# Antibody Fv substitutions against a bacteriocin resistance YdeI/OmpD-like protein

The target is a bacteriocin resistance YdeI/OmpD-like protein from Paenisporosarcina, possibly a single domain of it.

Target sequence: MKRKTSVNCQVAPDNYVITEEIREIFERESVLLMFVNLPTGYQKQYLEWLLSAKRQETRDKRLVEAVYKLRAGFRQPYGK

Starting Fv, numbered sequentially along each chain: VH: QVQLQQSGAELVKPGASVKLSCKASGYTFTRYAINWVRQRPEQGLEWIGWIIPNNGNTQYNEKFKGKATLTTDTSSSTAYMQLSRLTSEDSAVYFCARDDPQGGFDYWGQGTLVTVSA VL: DIVMTQSPATLSVTPGDRVSLSCRASQSIRTILHWYQQKSHESPRLLIKYASELLSGIPSRFSGSGSGSDFTLSINSVEPEDVGVYYCQNLYSSTWTFGAGTKLELK

Computed backbone of the complex, before any changes:
């Protein structure tokens, strides 16, 4: 069974809303549509991964990696 | 023991096309983008573009759009760059490099010299 | 596109000198800047990631600093083997641009 948790139950706007910074970067890098077309559970995973980084340096590295993964068609930020 | 082995030097006439190759080994080819970089004699590094072997997606430096075409063959773990309508300004060493999303261009091929001469 | 400006173009040094190589971006790239070294007749080598993270195996005399638009590569005591060209690279934008390079040479 494939998990598609995003459709049914877990969109919480204030916890999983893409920030202006992330939106600008994803739009500039032409991955915003790829991101918003993900099931919301996967969008949540990307945002939690990006926003949980306390240091800007770590967040910047994760942003670079997120853009790459979205371009390459990976639905999740974790793993290879 | 990541390795990028590039094809041999090319000597060609103006107006011709060449196809350069970059064979990868020692890692999962489809997980990493391949970038191409030009270095003309006594000049700096110029980014040409990248290709993602997993899906074939590319991005080109605008300067090279129409000049360079990037492809891959995942069955042979090889990236290709075709350069078209060559002129003497295209005489250069061309490098391929692996793009580690966390680490920049961490492995480079040895470069391929292309000489365009009448 | 983000323009990367390196200075000086050429730096002539004596072994043991402390040197600094400058790289400026035309707009903020945060810390998403890498440094490469290219020795004569070799492929470039990645030295520093994200402005300041020294790669394993690179001598500790190399260091990097900066954020936003101004970045510095420092060598605290130049060795003869450090001769070569040093390039900075922007990876913040979709067009990954290099600076023109700083050539480090011995007097």

All structures and changes in binding described here are computational predictions, and none is confirmed by measurement.

Variant 1. Heavy Arg31Asn, in CDR-H1, is predicted to be helpful. The arginine lies against target Phe74 and Lys80 and hydrogen-bonds to the Lys80 backbone. Asparagine gives up these contacts but keeps a main-chain hydrogen bond to target Tyr68. Heavy Ile52 also gains contact with Tyr68, while heavy Ala33 loses its bond to it. Removing a positive charge beside Lys80 may explain the gain. The substitution enters the parent sequence.

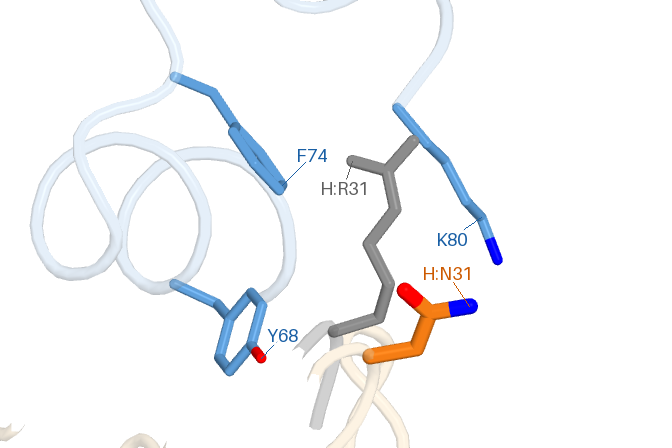
Heavy Arg31Asn near target Tyr68, Phe74 and Lys80, with the old side chain in gray, the new one in orange and target residues in blue. Throughout, dashed lines are the polar contacts of just the one model drawn; the text counts only contacts that most of the models share.

Variant 2. Heavy Ile52Arg, in CDR-H2, is strongly inferior to the parent sequence by the score. Isoleucine rests against target Tyr68, Arg71 and Ala72 at the end of a helix. With arginine, the complex cannot be modelled reliably, so the new contacts are unknown. A long, positive side chain plausibly fits poorly so near target Arg71. Isoleucine stays.

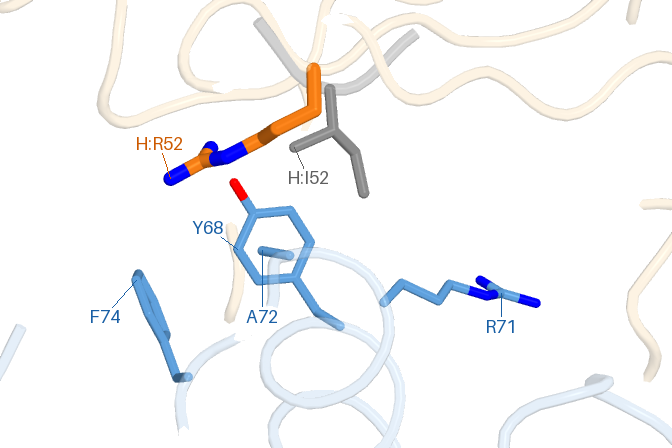
Heavy Ile52Arg, superimposed on the earlier design's pose, with target Tyr68, Arg71, Ala72 and Phe74.

Variant 3. For heavy Ile52Arg + light Leu54Ser, the predicted effect is strongly negative. Light Leu54, in CDR-L2, has no consistent contact with the target, and the variant again yields no dependable binding geometry. The arginine alone is enough to produce such a loss, so little can be learned about the serine. Neither is kept.

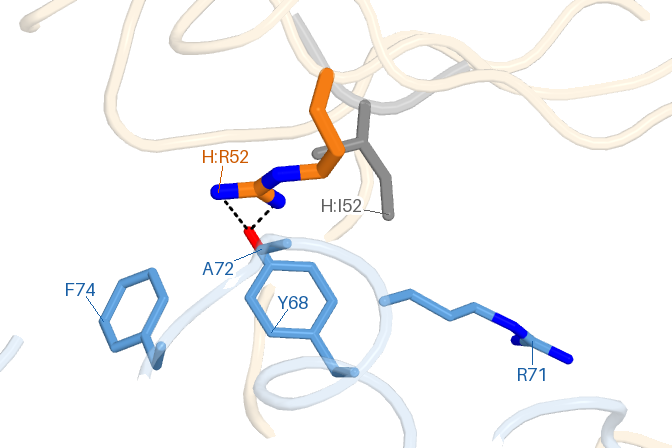
Heavy Ile52Arg with target Tyr68, Arg71, Ala72 and Phe74.

Variant 4. Heavy Gln102Arg, in CDR-H3, is predicted to be harmful. Glutamine both hydrogen-bonds to and packs against target Glu65, whereas arginine forms only a salt bridge with it. Heavy Ile52 also loses contact with target Tyr68, and heavy Gln59 loses a hydrogen bond to target Arg71. The new charge pair apparently does not make up for these losses, and the parent sequence is unchanged.

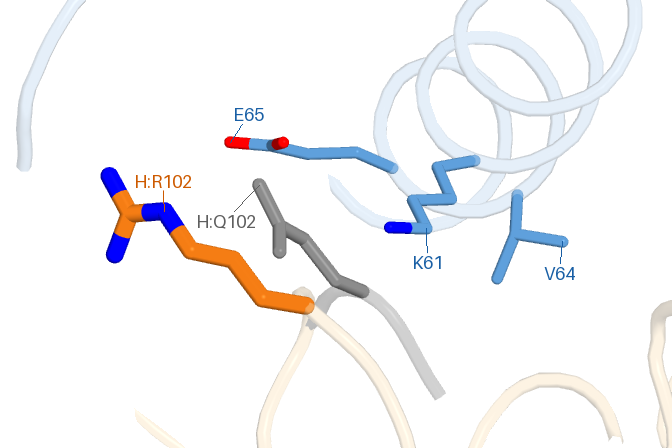
Heavy Gln102Arg with target Lys61, Val64 and Glu65.

Variant 5. Heavy Asn54Arg + heavy Gln102Arg is superior by the score. In CDR-H2, Arg54 preserves the asparagine's hydrogen bond to the target Ala72 backbone and extends to target Phe74 in the following loop. Arg102 now packs against target Glu65 as well as pairing with its charge. Because Gln102Arg alone is unfavorable, the gain appears to depend on Arg54, whose length lets it reach the aromatic ring. Both substitutions are carried forward.

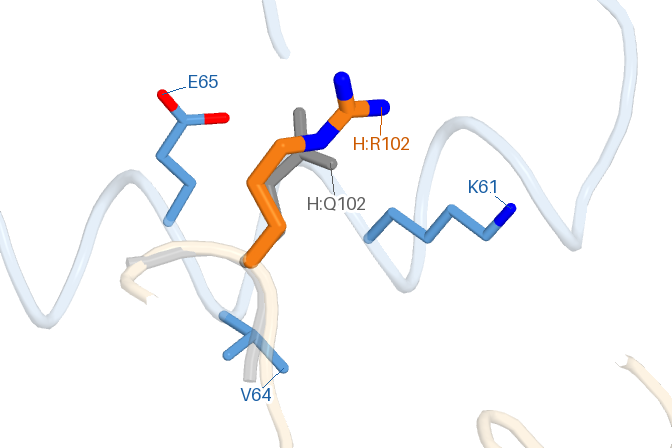
Heavy Gln102Arg with target Lys61, Val64 and Glu65.

Variant 6. The predicted effect of heavy Ile52Thr + light Tyr92Phe is positive. Of the isoleucine's contacts with target Tyr68, Arg71 and Ala72, the smaller threonine retains only Ala72. In CDR-L3, Phe92 loses the tyrosine's contact with target Ile25, stays against target Arg28 and adds a main-chain hydrogen bond to it. The main-chain bond to Tyr68 passes from heavy Asn31 to heavy Ala33, and heavy Arg54 trades its Ala72 bond for contact with target Gly73. A smaller residue at heavy 52 may let the loops settle closer, but the two effects are not separated here. Both substitutions join the parent sequence.

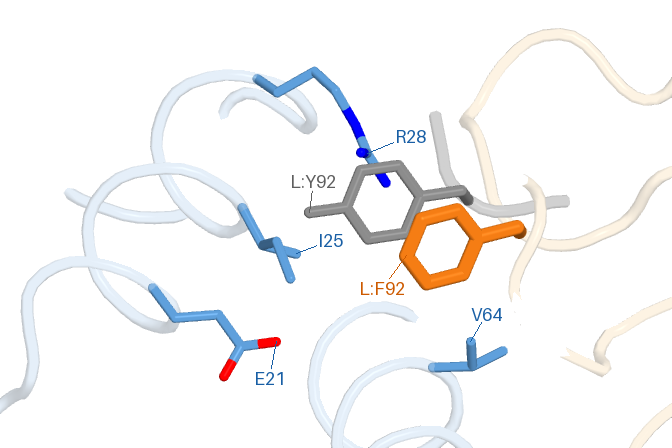
Light Tyr92Phe with target Glu21, Ile25, Arg28 and Val64.

Variant 7. Heavy Thr52Arg + light Thr31Val is predicted to be very harmful. Arg52 hydrogen-bonds to the backbone of target Ala72 and Lys80 and reaches target Phe74. In CDR-L1, Val31 rests on target Glu57, which threonine only grazes. However, heavy Arg54 loses target Gly73 and Phe74, and heavy Ala33 loses its bond to target Tyr68. The new contacts seem to come at the expense of better ones, and the pair is discarded.

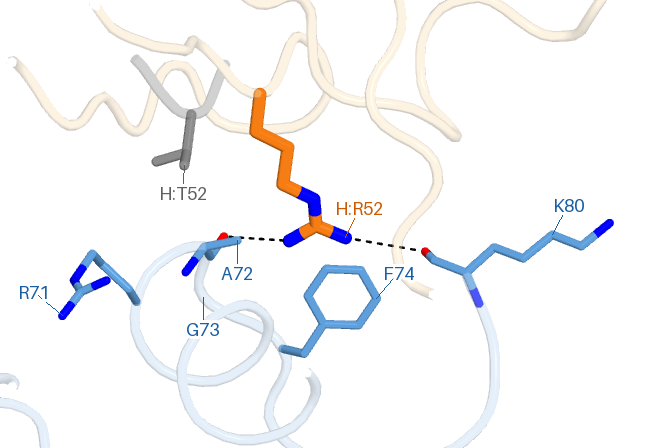
Heavy Thr52Arg with target Arg71, Ala72, Gly73, Phe74 and Lys80.

Variant 8. Heavy Thr52Arg alone is also far inferior by the score. The arginine adds target Phe74 to the threonine's Ala72 contact, but heavy Arg54 again leaves the target loop, and heavy Asn55 loses its hydrogen bond to the target Arg71 backbone. Together with variant 2, this suggests that the site accommodates a large cation poorly, whether heavy 54 is asparagine or arginine. Threonine stays.

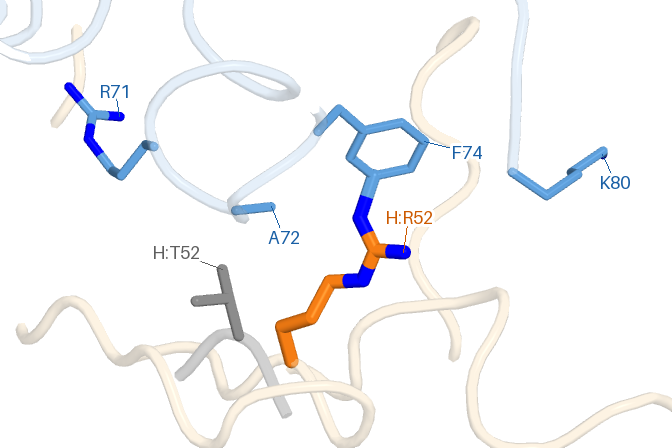
Heavy Thr52Arg with target Arg71, Ala72, Phe74 and Lys80.

Variant 9. Heavy Thr52Arg + light Ser93Ile has a large negative predicted effect. In CDR-L3, serine only brushes target Arg28 and Glu29, while isoleucine packs against target Ile25 and Glu29. Arg52 bonds to the target Ala72 backbone, yet heavy Arg54 and Asn55 lose the same contacts as in variant 8. The added light-chain packing does not offset the arginine, and neither substitution is retained.

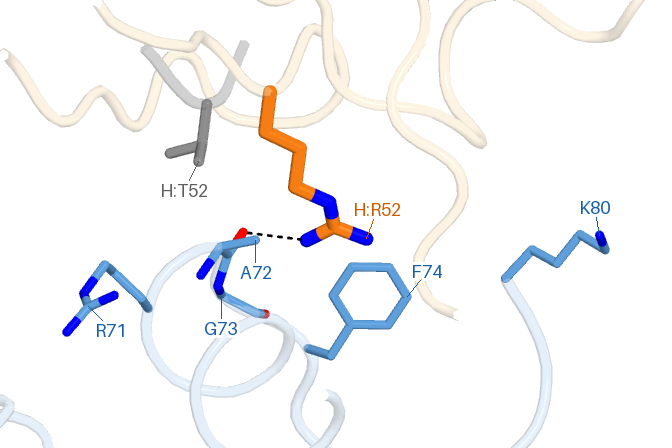
Heavy Thr52Arg with target Arg71, Ala72, Gly73, Phe74 and Lys80.

Variant 10. Light Thr31Val is predicted to be harmless, with no clear benefit. Valine turns a marginal contact with target Glu57 into a closer one, and nothing else shifts. The two side chains are similar in shape, and a methyl group probably gains little against a charged residue. The parent sequence keeps threonine.

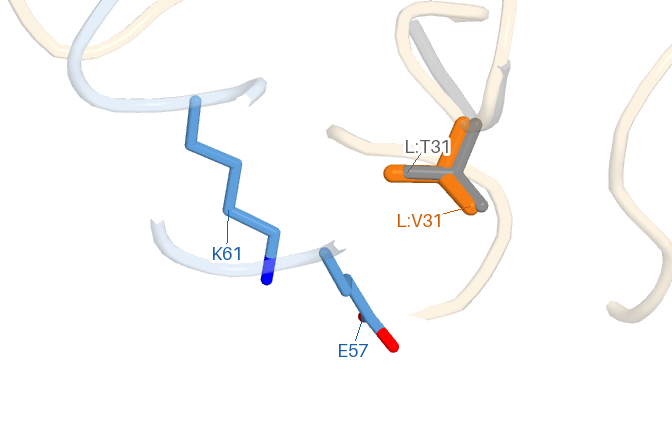
Light Thr31Val with target Glu57 and Lys61.

Variant 11. For heavy Asp99Gly, in CDR-H3, the predicted effect is negative. Aspartate packs against target Tyr68 and makes a main-chain hydrogen bond to it, while glycine holds no lasting contact. Heavy Asp100 moves against Tyr68, heavy Arg102 approaches the like charge of target Lys69, and light Phe92 loses its bond to target Arg28. Glycine may loosen the loop as well as remove a contact surface. Aspartate is retained.

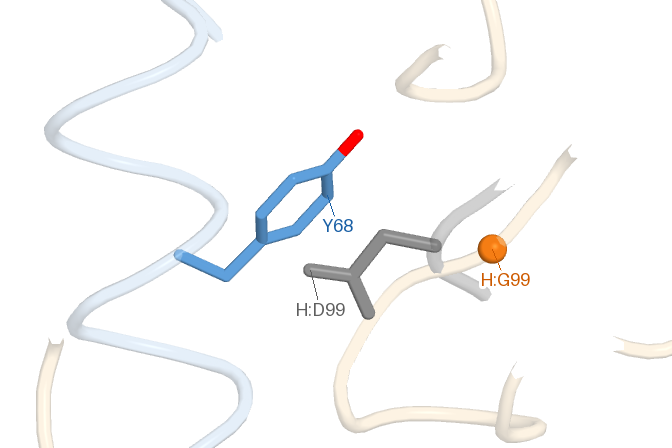
Heavy Asp99Gly with target Tyr68.

Variant 12. Heavy Ala33Asn, in CDR-H1, is inferior by the score. Both residues lie against target Tyr68 and bond to it through the main chain, so the local contacts do not explain the result. Farther away, light Ile32 loses contact with target Lys61. A larger polar group may be awkward beside the tyrosine ring, and alanine is kept.

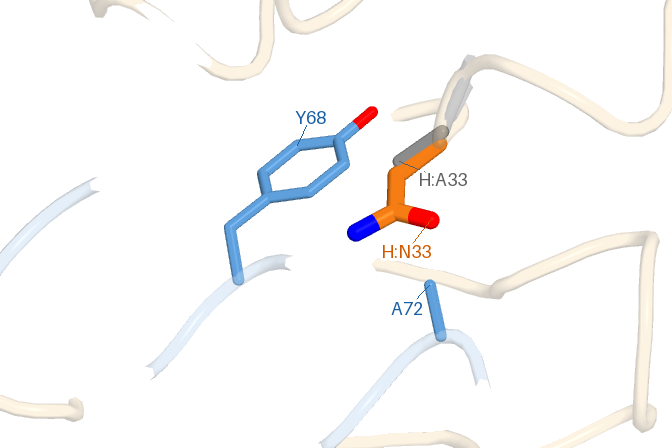
Heavy Ala33Asn with target Tyr68 and Ala72.

Variant 13. The predicted effect of light Phe92Tyr + light Ser93Ile is neutral. Tyr92 gives up the phenylalanine's packing and hydrogen bond with target Arg28 and only skims target Val64. Ile93 meanwhile packs against target Ile25, Glu29 and Val64. CDR-L3 seems to exchange one set of contacts for another of similar value, and the parent sequence stands.

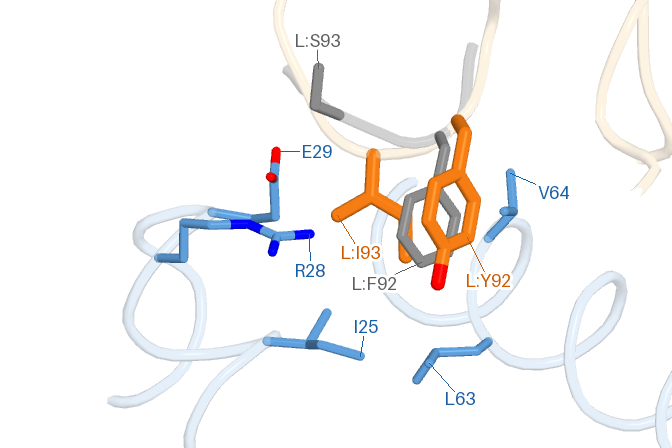
Light Ser93Ile and light Phe92Tyr with target Ile25, Arg28, Glu29, Leu63 and Val64.

Variant 14. Heavy Tyr32Thr + light Ser93Ala is predicted to be very harmful. Heavy 32, in CDR-H1, is only marginally in contact with target Tyr68 before and after. Light Ala93 keeps a faint contact with target Glu29 but none with Arg28, and light Ile32 loses target Lys61. These small changes do not account for so large a loss. The tyrosine ring or serine hydroxyl may support its own loop, but neither substitution is tested alone. Both are dropped.

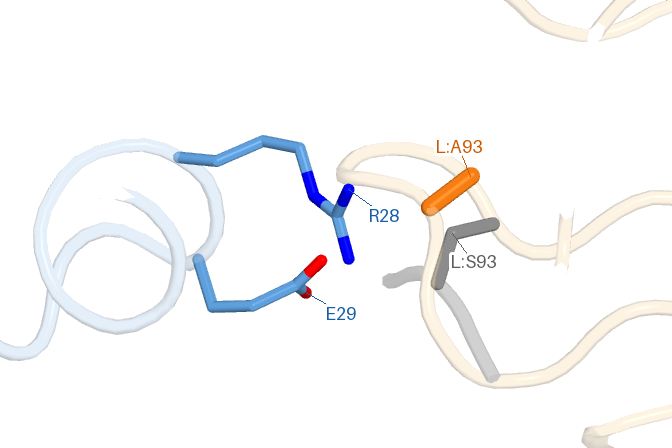
Light Ser93Ala with target Arg28 and Glu29.

Variant 15. Light Ser93Ile alone is level with the parent sequence by the score. Isoleucine again covers target Ile25, Glu29 and Val64, while light Phe92 loses its hydrogen bond to target Arg28, which may cancel the gain. The resemblance to variant 13 suggests that phenylalanine and tyrosine at light 92 are about equivalent, at least beside Ile93. Serine remains.

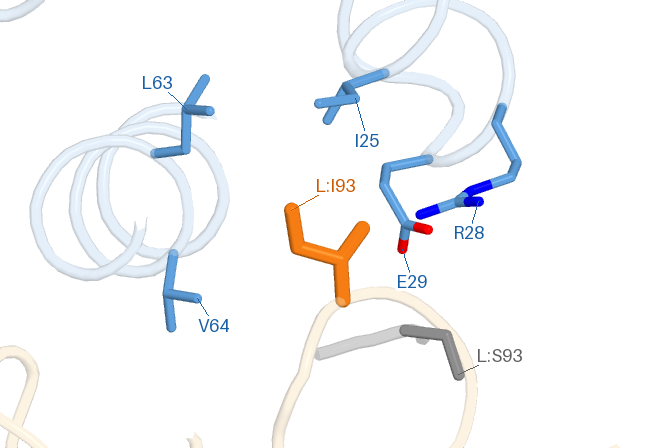
Light Ser93Ile with target Ile25, Arg28, Glu29, Leu63 and Val64.

Variant 16. Light Leu91Glu, in CDR-L3, has a strongly negative predicted effect. Leucine makes only glancing contact with target Val64, glutamate makes no stable contact, and light Ile32 loses target Lys61. So little direct contact hardly explains the size of the effect. An unpaired charge at a hydrophobic position may disturb the packing beneath the light-chain loops. Leucine is kept.

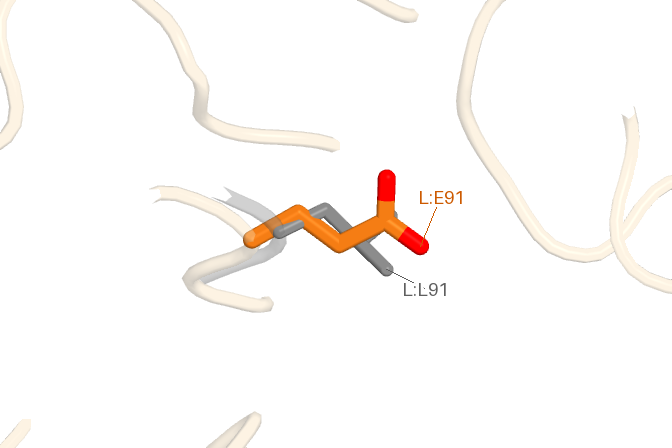
Light Leu91Glu, with no target residue near enough to be drawn.

The best design overall is variant 6, which carries heavy Arg31Asn + Ile52Thr + Asn54Arg + Gln102Arg and light Tyr92Phe. It is far superior to the starting Fv by the score, and its interface is predicted with moderate confidence.

Final sequence: VH: QVQLQQSGAELVKPGASVKLSCKASGYTFTNYAINWVRQRPEQGLEWIGWITPRNGNTQYNEKFKGKATLTTDTSSSTAYMQLSRLTSEDSAVYFCARDDPRGGFDYWGQGTLVTVSA VL: DIVMTQSPATLSVTPGDRVSLSCRASQSIRTILHWYQQKSHESPRLLIKYASELLSGIPSRFSGSGSGSDFTLSINSVEPEDVGVYYCQNLFSSTWTFGAGTKLELK

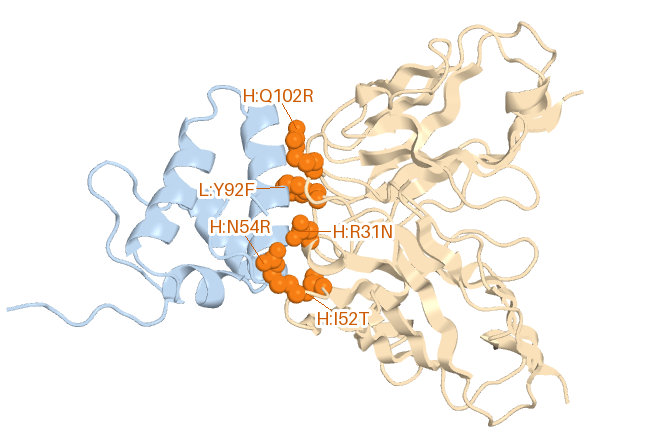
The final complex, with the target in pale blue, the binder in pale orange and side chains that differ from the start as orange spheres.

The predictions favor a heavy chain that surrounds target Tyr68 with compact residues (Ala33, Asp99 and Pro101) and holds the end of that helix with CDR-H2. There, heavy Trp50 lies against target Arg71, and heavy Asn55 and Asn57 bond to the target backbone. Heavy 52 suits a short, uncharged side chain against target Ala72, while a long one at heavy 54 can reach target Gly73 and Phe74. Near target Lys80, asparagine is preferred to arginine at heavy 31. Heavy Arg102 is favored only together with Arg54, and its salt bridge is not a consistent feature of the final model.

On the light chain, the modelled interface pairs Arg30 with target Glu21 and Asp60, and Glu53 with target Lys61. Light Ile32 and Tyr50 supply packing around target Lys61, while light Phe92 and Ser94 engage target Arg28 and Glu29. Extra hydrophobic contact at light 31 or 93 brings no predicted gain. The predictions argue most strongly against arginine at heavy 52, glutamate at light 91 and heavy Tyr32Thr + light Ser93Ala, and they also disfavor glycine at heavy 99 and asparagine at heavy 33.